The target is a DUF218 domain-containing protein from unclassified Bacteroidota.

Target sequence, possibly a single domain of the protein: MLLFFSNNFVFDEFMRSWEMKMVNINGKNYDVGVLLGGGIVTYDKAFDRYIFRKNTDRLWQTIELYKTGIIKKMLISGGPGSLSYRNYNEADLIKKYLLRIGIDSADIIVDNKSDNTYQNAFYCAKIIKEVFPNGKYLLITSSYHMRRSNACFAKQGIVADLYPVDKYAGDVRNMNLEHIIVPNIITFSNWSLLFHEWIGYVVYLFSGYL

Starting antibody Fv, numbered sequentially along each chain: VH: EVQLQESGPSLVKPSQTLSLTCSVTGDSVDLGLNSWIRKFPGNKLEYMGYIDRNGDIYYHPSLKSRISITRDTSKNQYYLQLNSVTTEDTATYYCARGYAFYWGQGTSVTVSS VL: DIVLTQSPATLSVTPGDSVSLSCRASQSIYNYLHWYQQKSHESPRLLIKYANQLDSGIPSRFSGSGSGTDFTLSINSVETEDFGMYFCQQNKKTIKTFGGGTKLEIK

A model of the two together, with the target as the first chain:
Amino acid sequence: MLLFFSNNFVFDEFMRSWEMKMVNINGKNYDVGVLLGGGIVTYDKAFDRYIFRKNTDRLWQTIELYKTGIIKKMLISGGPGSLSYRNYNEADLIKKYLLRIGIDSADIIVDNKSDNTYQNAFYCAKIIKEVFPNGKYLLITSSYHMRRSNACFAKQGIVADLYPVDKYAGDVRNMNLEHIIVPNIITFSNWSLLFHEWIGYVVYLFSGYL
Amino acid sequence: EVQLQESGPSLVKPSQTLSLTCSVTGDSVDLGLNSWIRKFPGNKLEYMGYIDRNGDIYYHPSLKSRISITRDTSKNQYYLQLNSVTTEDTATYYCARGYAFYWGQGTSVTVSS
Amino acid sequence: DIVLTQSPATLSVTPGDSVSLSCRASQSIYNYLHWYQQKSHESPRLLIKYANQLDSGIPSRFSGSGSGTDFTLSINSVETEDFGMYFCQQNKKTIKTFGGGTKLEIK
């Protein structure tokens, strides 16, 4: 049991089957890129600085897509944990950061009402239908989360291309001997993440969210 | 189905504050982007400013020193205050939503002594 | 500020004519250009979103084209109900701006 759940190679096989493939975005552009929050950034008021968390790849990839012209605007949807920051919502905090680094406020749209993936899809769909009817949409979230997220968005009638980031396993096997054999404590944490998504998908299915 | 209705005075004296209310029905005021737009005599439109979904407010630079836009989610309303008005502020004032995709019916405001 | 220049300022036509109204932006606004109609004693009404997307309920005789800096609103076979003011509006930048308008009037 401990050797099984500490083995990176074993974990990667299960995660690889769960992760979704990225679409080819060459030569494409999108009216809006939808960034799903959750563990991206917190704010340290004492030092007036942002603290970037484990899911920060979602944010950096969204910024790059914007700066290279692939997405015209960003729709930032908040995630779990917004209640832990002195009345700050994570989506509002991300917007403040983007403004600080010089992104035009006209290109940032916020959903600060969501606390879960179902609500991300629900409120983002309302915004998209109001502001970007008949547009092209790109959904940006961590690869492990994409399957459940896309299912929620599809339930709300939003068909988007998928841009999974923050890959854990990816499409190419890591055949490094250390990766295959050596136990790793981080792998237990990664299993917890995968189990959360598996259980969450089933719960959402029975709740009618999918 | 979103409906916007302006209300407020039709006559304001110079140097006073113009205060207008927009009542929103069919959706929550904080789930959309709400703006104020005015039309001058001579058919010129000015986008005065807006309050976005998260409560951030943006004003036209020419008005920034004298304009205030606020909202009240419990009443499902948002407001315009324009300080130190002059006869040049005589216009039809509209509330709008989705930037300018939905318009109220407008209220005519005259600034004169 | 992005300046939108509409031309002509006034366009006199007979019902049944086909017309084109121009809107030119001082810098590229991609497709973030919207068209509005305002008849006498009415509020402005959205016609075209994002340069070429016809809004729900707008007759198909209206169409929009262009991108970047040059935009055109076309009305195929003008009807008597189409006379009034037409405005373009940019939504690319935080500071939104309108064009000066084109008055469509009966000849």
């Amino acid at each position: 049991m401990l050797l099984f759940f500490s083995n990176n190679f074993v974990f990667d096989e299960f995660m690889r089957s769960w992760e979704m493939k990225m679409v080819n975005i060459n030569g494409k552009n999108y009216d809006v890129g939808v960034l799903l929050g959750g563990g991206i950034v917190t704010y340290d008021k004492a030092f007036d600085r942002y603290i970037f968390r484990k899911n920060t790849d979602r944010l950096w990839q969204t910024i790059e897509l914007y700066k290279t012209g692939i997405i015209k605007k960003m729709l930032i949807s908040g995630g779990p944990g917004s209640l832990s920051y002195r009345n700050y919502n994570e989506a509002d905090l991300i917007k403040k950061y983007l403004l600080r680094i010089g992104i035009d406020s006209a290109d940032i749209i916020v959903d600060n009402k969501s606390d879960n993936t179902y609500q991300n899809a629900f409120y983002c769909a309302k915004i998209i239908k109001e502001v970007f009817p008949n547009g092209k949409y790109l959904l940006i979230t961590s690869s492990y989360h994409m399957r459940r997220s896309n299912a929620c968005f599809a339930k709300q009638g939003i068909v988007a291309d998928l841009y999974p980031v923050d890959k854990y396993a990816g499409d190419v096997r890591n055949m490094n001997l250390e990766h295959i054999i050596v136990p790793n404590i981080i792998t237990f944490s990664n299993w917890s993440l995968l189990f959360h998504e598996w259980i969450g998908y089933v719960v959402y299915l029975f709740s009618g969210y999918l | 189905e979103v409906q916007l209705q302006e209300s407020g005075p039709s006559l304001v004296k110079p140097s006073q504050t113009l205060s207008l209310t927009c009542s929103v029905t069919g959706d929550s005021v904080d789930l959309g982007l709400n703006s104020w737009i005015r039309k001058f005599p001579g058919n010129k439109l000015e986008y005065m400013g807006y309050i976005d979904r998260n409560g951030d407010i943006y004003y036209h630079p020419s008005l920034k020193s004298r304009i205030s836009i606020t909202r009240d989610t419990s009443k499902n309303q948002y407001y315009l205050q324009l300080n130190s008005v002059t006869t040049e502020d005589t216009a039809t004032y509209y509330c709008a939503r989705g930037y300018a995709f939905y318009w109220g019916q407008g209220t005519s405001v005259t600034v004169s002594s | 500020d992005i300046v939108l220049t509409q031309s002509p300022a006034t366009l006199s036509v007979t019902p049944g004519d086909s017309v084109s109204l121009s809107c030119r932006a001082s810098q590229s606004i991609y497709n973030y250009l919207h068209w509005y109609q305002q008849k006498s004693h009415e509020s402005p009404r959205l016609l075209i979103k994002y340069a070429n997307q016809l809004d729900s309920g707008i007759p198909s005789r209206f169409s929009g084209s262009g991108s970047g800096t040059d935009f055109t609103l076309s009305i195929n076979s003008v009807e008597t109900e189409d006379f009034g003011m037409y405005f373009c509006q940019q939504n690319k930048k935080t500071i939104k701006t309108f064009g000066g308008g084109t008055k469509l009037e009966i000849k």

All structures and outcomes here come from computed predictions, not from measurements.

## Round 1: Heavy-chain position 30

The mutation is heavy-chain D30P, in CDR-H1, where Asp30 forms a salt bridge with target Lys113. D30P is predicted to be strongly unfavorable for binding, and the starting design remains the incumbent. The variant has no reliable pose to inspect. Proline removes the charge and restricts the backbone, and either could matter.

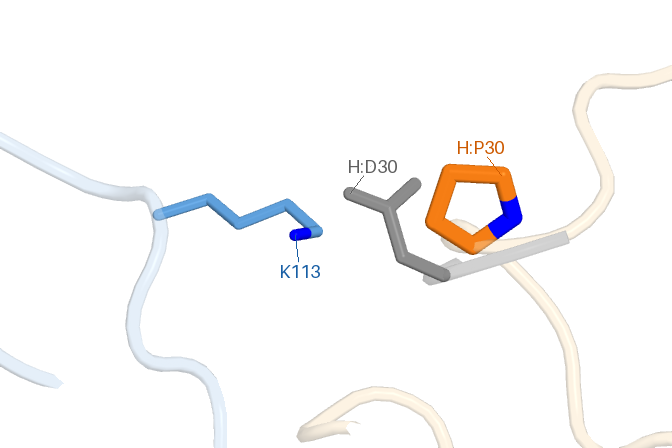
Heavy-chain D30P beside target Lys113, with the old side chain gray, the new one orange and the target blue. Dashes in these pictures mark polar contacts in a single prediction; a bond that most other predictions lack is treated as absent in the text.

## Round 2: CDR-H1 and CDR-L1

Heavy-chain L33F comes with light-chain Y30N. Leu33 only grazes target Glu130, and Tyr30 makes no lasting contact. With both mutations, the binder is expected to bind much more tightly, and it becomes the incumbent.

Phe33 packs against target Ile109 and Val131, and its backbone hydrogen-bonds to Glu130. Heavy-chain Arg53 and Tyr99 also gain contacts, while light-chain Asn30 stays out of the interface. The larger ring plausibly fills a hydrophobic patch, though neither mutation is tested alone.

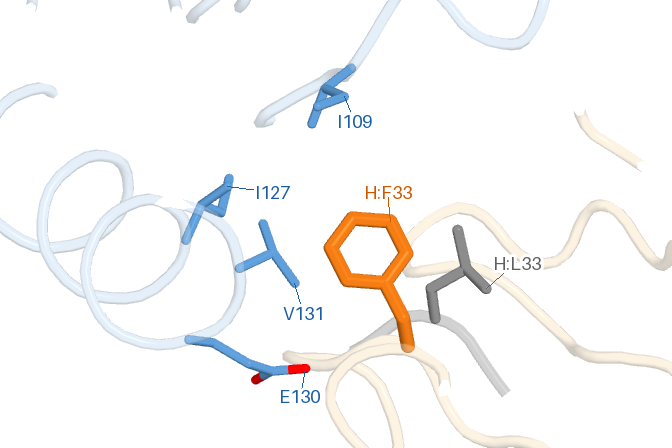
Heavy-chain L33F with target Ile109, Ile127, Glu130 and Val131.

## Round 3: CDR-H2 and CDR-L3

Heavy-chain R53P/N54T comes with light-chain I95L. Arg53 hydrogen-bonds to the backbone of target Val110, pairs with Asp111 and packs on Ile127. Asn54 brushes target Asp92, Lys95 and Asn112, while Ile95 has no stable contact. Edited this way, the binder is predicted to bind more strongly, and all three mutations carry forward.

Pro53 makes a backbone hydrogen bond to target Lys113, Thr54 packs on Val110 and Asn112, and light-chain Leu95 still makes no steady contact. Heavy-chain Asp30 trades its salt bridge to Lys113 for a backbone hydrogen bond, and heavy-chain Asp52 loses its bridge to target Lys95. A better-fitting loop may outweigh the lost charge pairs, but the credit belongs to the set.

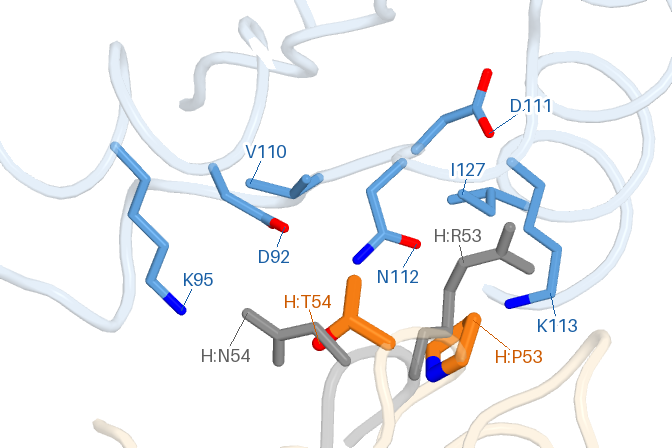
Heavy-chain R53P/N54T with target Val110, Asp111, Asn112, Lys113 and Ile127.

## Round 4: Light-chain position 50

Light-chain Y50L replaces a CDR-L2 tyrosine that hydrogen-bonds to the backbone of target Val131 and packs on Phe132. The variant's predicted affinity decreases sharply, so the incumbent stays. Leu50 loses touch with the target, and heavy-chain Phe33 slips off target Ile109. Leucine probably lacks both the reach and the hydroxyl that this site uses.

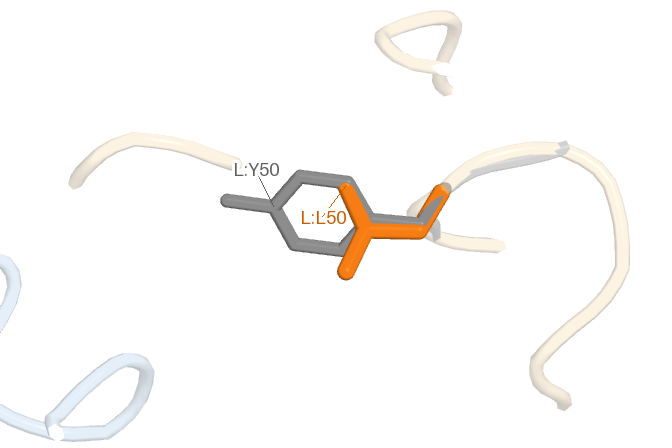
Light-chain Y50L, with the old binder laid onto the new pose.

## Round 5: Heavy-chain position 53

Heavy-chain P53M replaces the proline whose backbone bonds to target Lys113. With P53M, the modelled affinity falls steeply, and Pro53 is kept.

Met53 packs on target Lys113, Tyr123 and Ile127, and the salt bridges of heavy-chain Asp30 and Asp52 return. However, the backbone bonds from heavy-chain positions 30 and 53 to Lys113 disappear. Proline may hold a useful loop shape, so added side-chain contacts need not mean a better design.

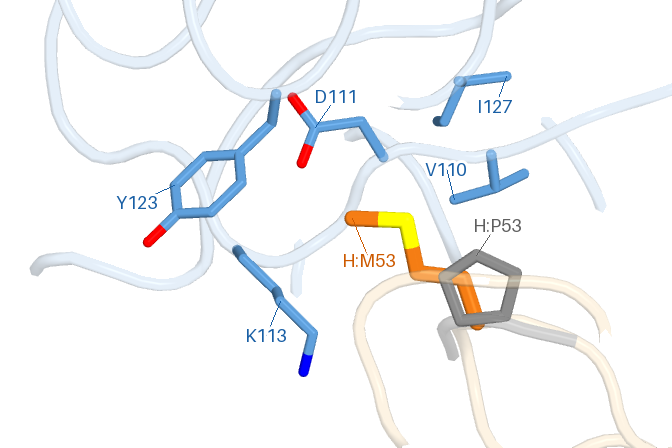
Heavy-chain P53M with target Lys113, Tyr123 and Ile127.

## Round 6: Light-chain position 93

Light-chain K93R alters a CDR-L3 lysine that pairs with target Asp104. K93R is predicted to be neutral for binding and is not adopted. Arg93 forms the same salt bridge, suggesting that either positive side chain serves.

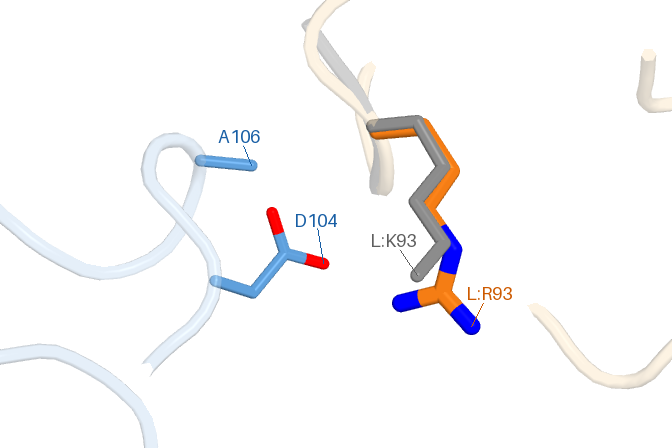
Light-chain K93R with target Asp104 and Ala106.

## Round 7: Positions in both CDR1 loops

Heavy-chain L31M comes with light-chain Y32F. Leu31 packs on target Lys113 and Tyr123, and Tyr32 on target Lys72 and Lys73. The variant is expected to bind about as tightly, leaving the incumbent in place.

Met31 keeps leucine's partners and adds target Lys126, while Phe32 packs as tyrosine does. The light-chain hydroxyl therefore seems dispensable, and small contact gains elsewhere bring no clear benefit.

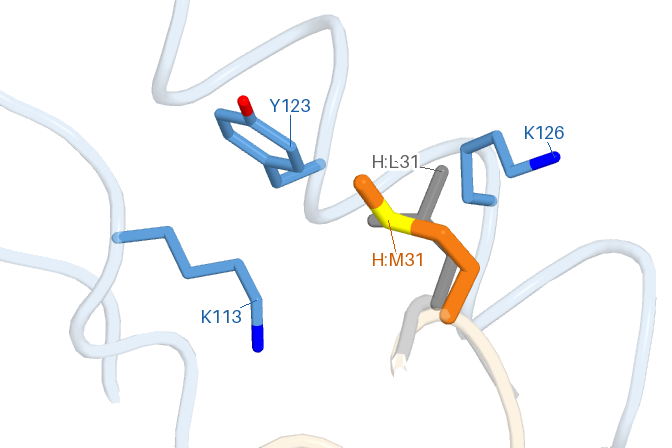
Heavy-chain L31M with target Lys113, Tyr123 and Lys126.

## Round 8: Light-chain position 94

Light-chain T94H changes a CDR-L3 threonine that, in the incumbent, only skims target Ser105 and Ala106. With this edit, the binder is predicted to bind more strongly, and it becomes the incumbent.

His94 packs on both residues and hydrogen-bonds to Ser105 and the backbone of Ala106. Its larger, polar ring likely closes a gap against this helical segment. Here the gain belongs to a single mutation.

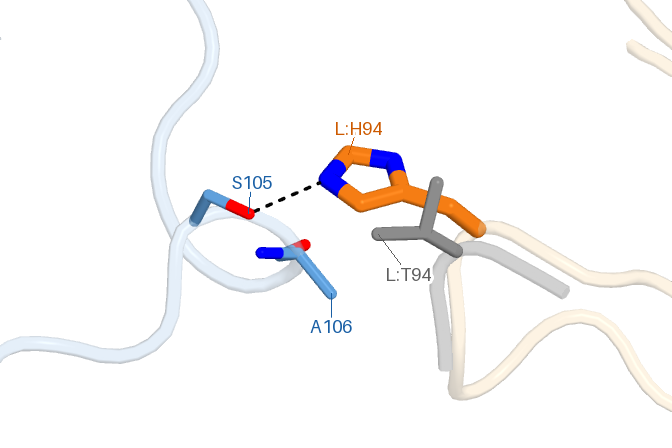
Light-chain T94H with target Ser105 and Ala106.

## Round 9: Heavy-chain position 31

Heavy-chain L31Q replaces the leucine lying against target Lys113 and Tyr123. Predicted affinity is maintained, and the incumbent keeps Leu31. Gln31 still packs on Tyr123 but exchanges Lys113 for packing and a hydrogen bond with target Lys126. The position apparently accepts medium-sized side chains, polar or not.

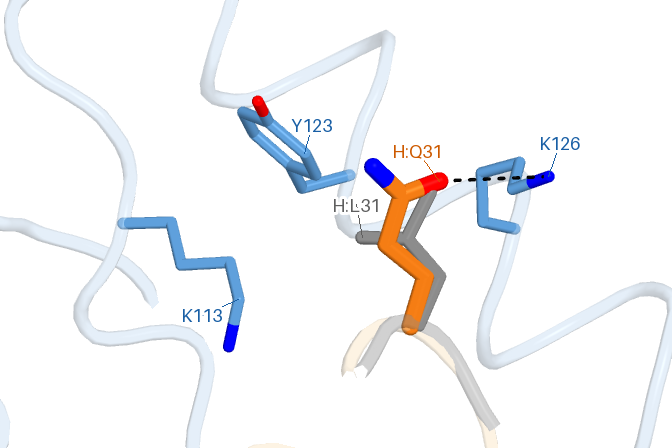
Heavy-chain L31Q with target Lys113, Tyr123 and Lys126.

## Round 10: CDR-H3

In heavy-chain G98K/F101V, the outgoing glycine makes a backbone hydrogen bond to target Glu130, and the phenylalanine packs on Val131. With these mutations, the computed affinity falls, and neither is kept.

Neither new residue holds a contact, and heavy-chain Phe33 and Arg97 lose interactions with Glu130. Lysine may be too long to fit and valine too short to reach, though this round cannot separate the two.

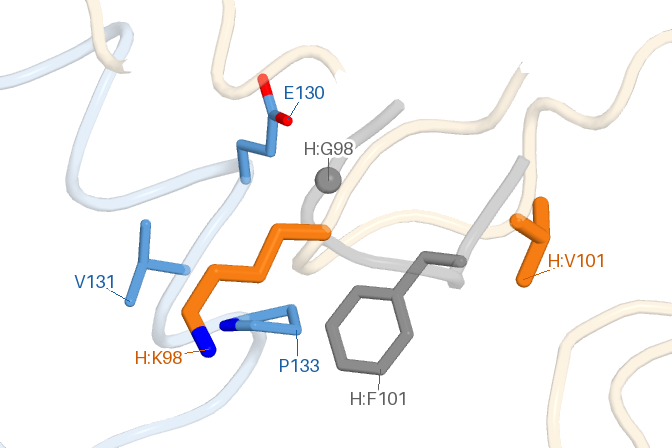
Heavy-chain G98K/F101V with target Glu130, Val131 and Pro133.

## Round 11: Heavy-chain positions 33 and 58

The mutations are heavy-chain F33Y/Y58L. Phe33 packs on target Ile109, Ile127 and Val131 and bonds through its backbone to Glu130, while Tyr58 hydrogen-bonds to target Lys95. The pair is predicted to be highly unfavorable for binding, and the incumbent stands.

No dependable pose emerges. A hydroxyl at position 33 may sit badly among hydrophobic residues, and Leu58 cannot supply tyrosine's hydrogen bond, so either could be responsible.

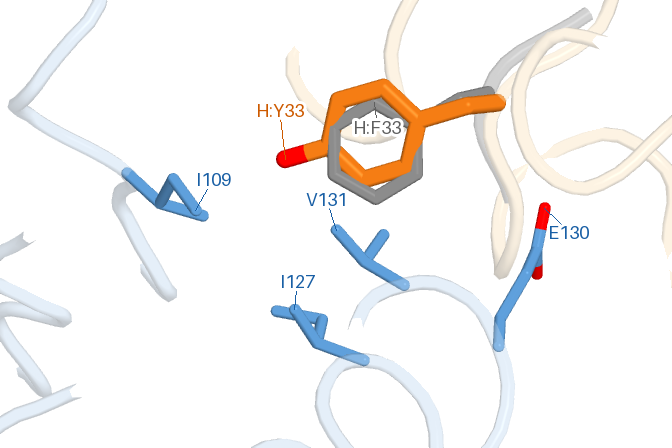
Heavy-chain F33Y with target Ile109, Ile127, Glu130 and Val131.

## Round 12: Both CDR3 loops

Heavy-chain G98S/F101W comes with light-chain N91S. Gly98 and Phe101 contact target Glu130 and Val131 respectively, and Asn91 grazes target Lys73. The binder is expected to bind about as tightly, so nothing carries forward.

Ser98 preserves the backbone bond and adds a hydrogen bond and packing with Glu130. Trp101 covers target Val131 and Pro133, while light-chain Ser91 remains marginal. These gains may be offset as heavy-chain Phe33 leaves target Ile109 and light-chain Tyr50 leaves target Phe132.

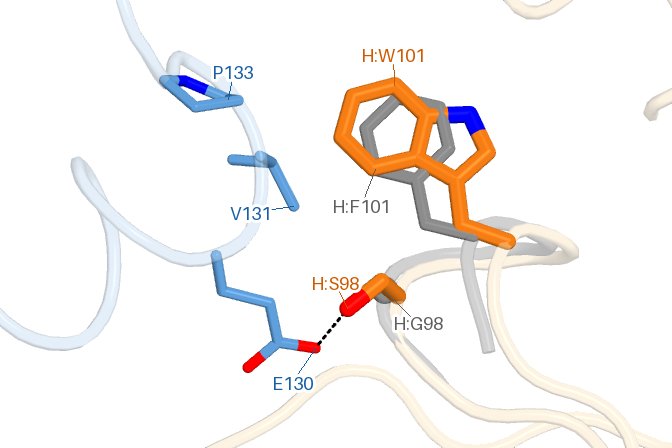
Heavy-chain G98S/F101W with target Glu130, Val131 and Pro133.

## Round 13: CDR-H1 and CDR-L2

Heavy-chain D30W/L31Y comes with light-chain Y50D. Asp30 and Leu31 both touch target Lys113, Leu31 also meets Tyr123, and Tyr50 engages target Val131 and Phe132. So edited, the binder is predicted to bind far less strongly, and the incumbent remains.

The pose is too uncertain to read. Round 4 makes the loss of Tyr50 a likely cause, but the bulky heavy-chain rings could also crowd the interface.

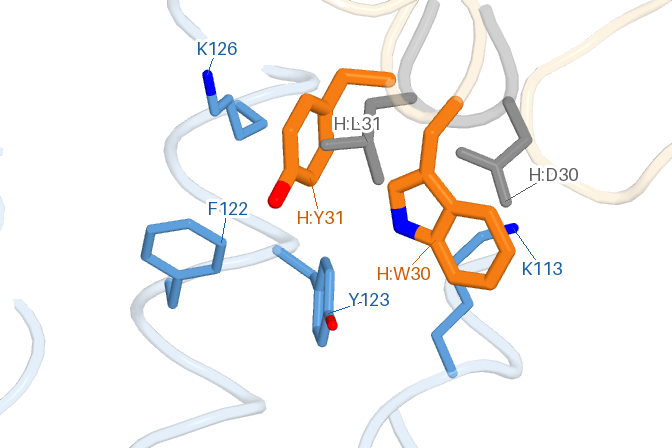
Heavy-chain D30W/L31Y laid onto the earlier design's pose, with target Lys113, Phe122, Tyr123 and Lys126.

## Round 14: Three loops

Heavy-chain F33D/G98R comes with light-chain Y50R. Phe33 and Tyr50 both pack on target Val131 and nearby hydrophobic residues, and Gly98 bonds to target Glu130. Predicted affinity decreases greatly, and the mutations are dropped.

Again there is no trustworthy pose. Charged side chains probably suit this largely hydrophobic patch poorly, though no single mutation can be blamed.

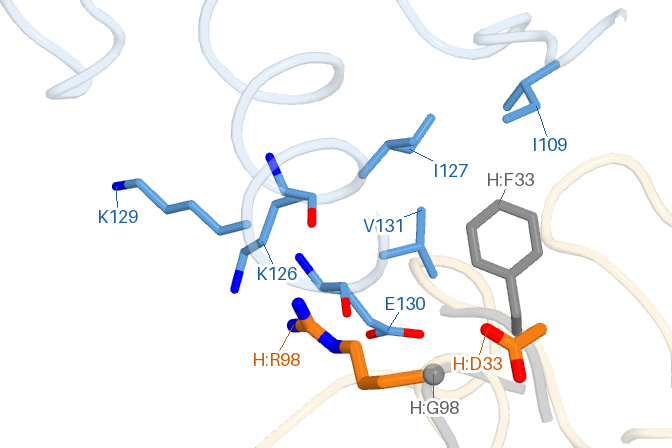
Heavy-chain F33D/G98R laid onto the earlier design's pose, with target Ile109, Ile127, Glu130 and Val131.

## Round 15: Heavy-chain 98 and light-chain 93

Heavy-chain G98K comes with light-chain K93R, replacing the residues that bond to target Glu130 and Asp104 respectively. The modelled affinity falls markedly, and the incumbent is unchanged.

Arg93 keeps its salt bridge. Lys98 packs on Glu130 but loses the backbone bond and forms no salt bridge, while heavy-chain Phe33, Arg97 and Phe101 all lose packing. Since K93R alone is neutral on an earlier incumbent, Lys98 is the likelier cause, perhaps by prying the loop away.

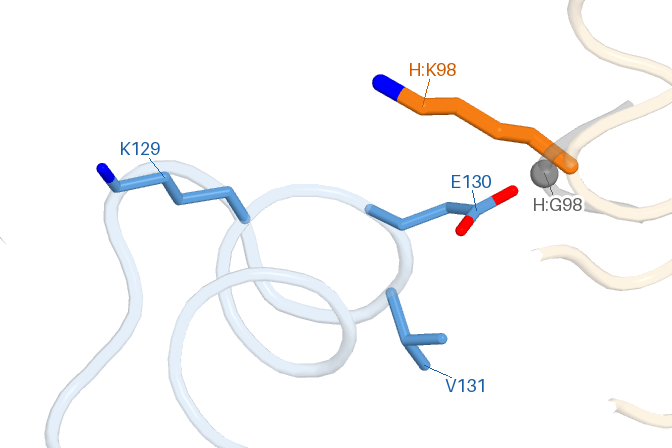
Heavy-chain G98K with target Lys129, Glu130 and Val131.

## What the target asks of a binder

The best design is the round 8 incumbent, carrying heavy-chain L33F/R53P/N54T and light-chain Y30N/T94H/I95L. It has a confidently modelled interface and is predicted to bind far better than the start.

Its sequence: VH: EVQLQESGPSLVKPSQTLSLTCSVTGDSVDLGFNSWIRKFPGNKLEYMGYIDPTGDIYYHPSLKSRISITRDTSKNQYYLQLNSVTTEDTATYYCARGYAFYWGQGTSVTVSS VL: DIVLTQSPATLSVTPGDSVSLSCRASQSINNYLHWYQQKSHESPRLLIKYANQLDSGIPSRFSGSGSGTDFTLSINSVETEDFGMYFCQQNKKHLKTFGGGTKLEIK

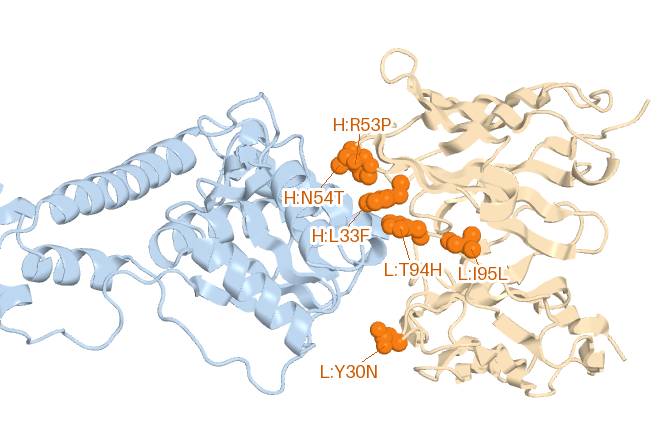
The final complex, with the target pale blue, the binder pale orange and side chains that differ from the start as orange spheres.

The predictions favor aromatic rings around target Val131: heavy-chain Phe33, which also covers Ile109 and Ile127, heavy-chain Tyr99, a large ring at heavy-chain 101, and light-chain Tyr50 with its hydrogen bond. Heavy-chain 98 appears to need a small residue, glycine or serine, whose backbone can bond to target Glu130.

Near target Val110 to Lys113, they favor heavy-chain Pro53 with Thr54 and Asp30, while heavy-chain 31 tolerates leucine, methionine or glutamine. Around target Asp104 to Ala106, they favor a positive residue at light-chain 93 and histidine at 94.

They argue against replacing light-chain Tyr50, proline at heavy-chain 30 and methionine at heavy-chain 53. Less certainly, since these mutations come only in combinations, they disfavor polar groups at heavy-chain 33 and long basic side chains at heavy-chain 98, even with an acidic target residue nearby.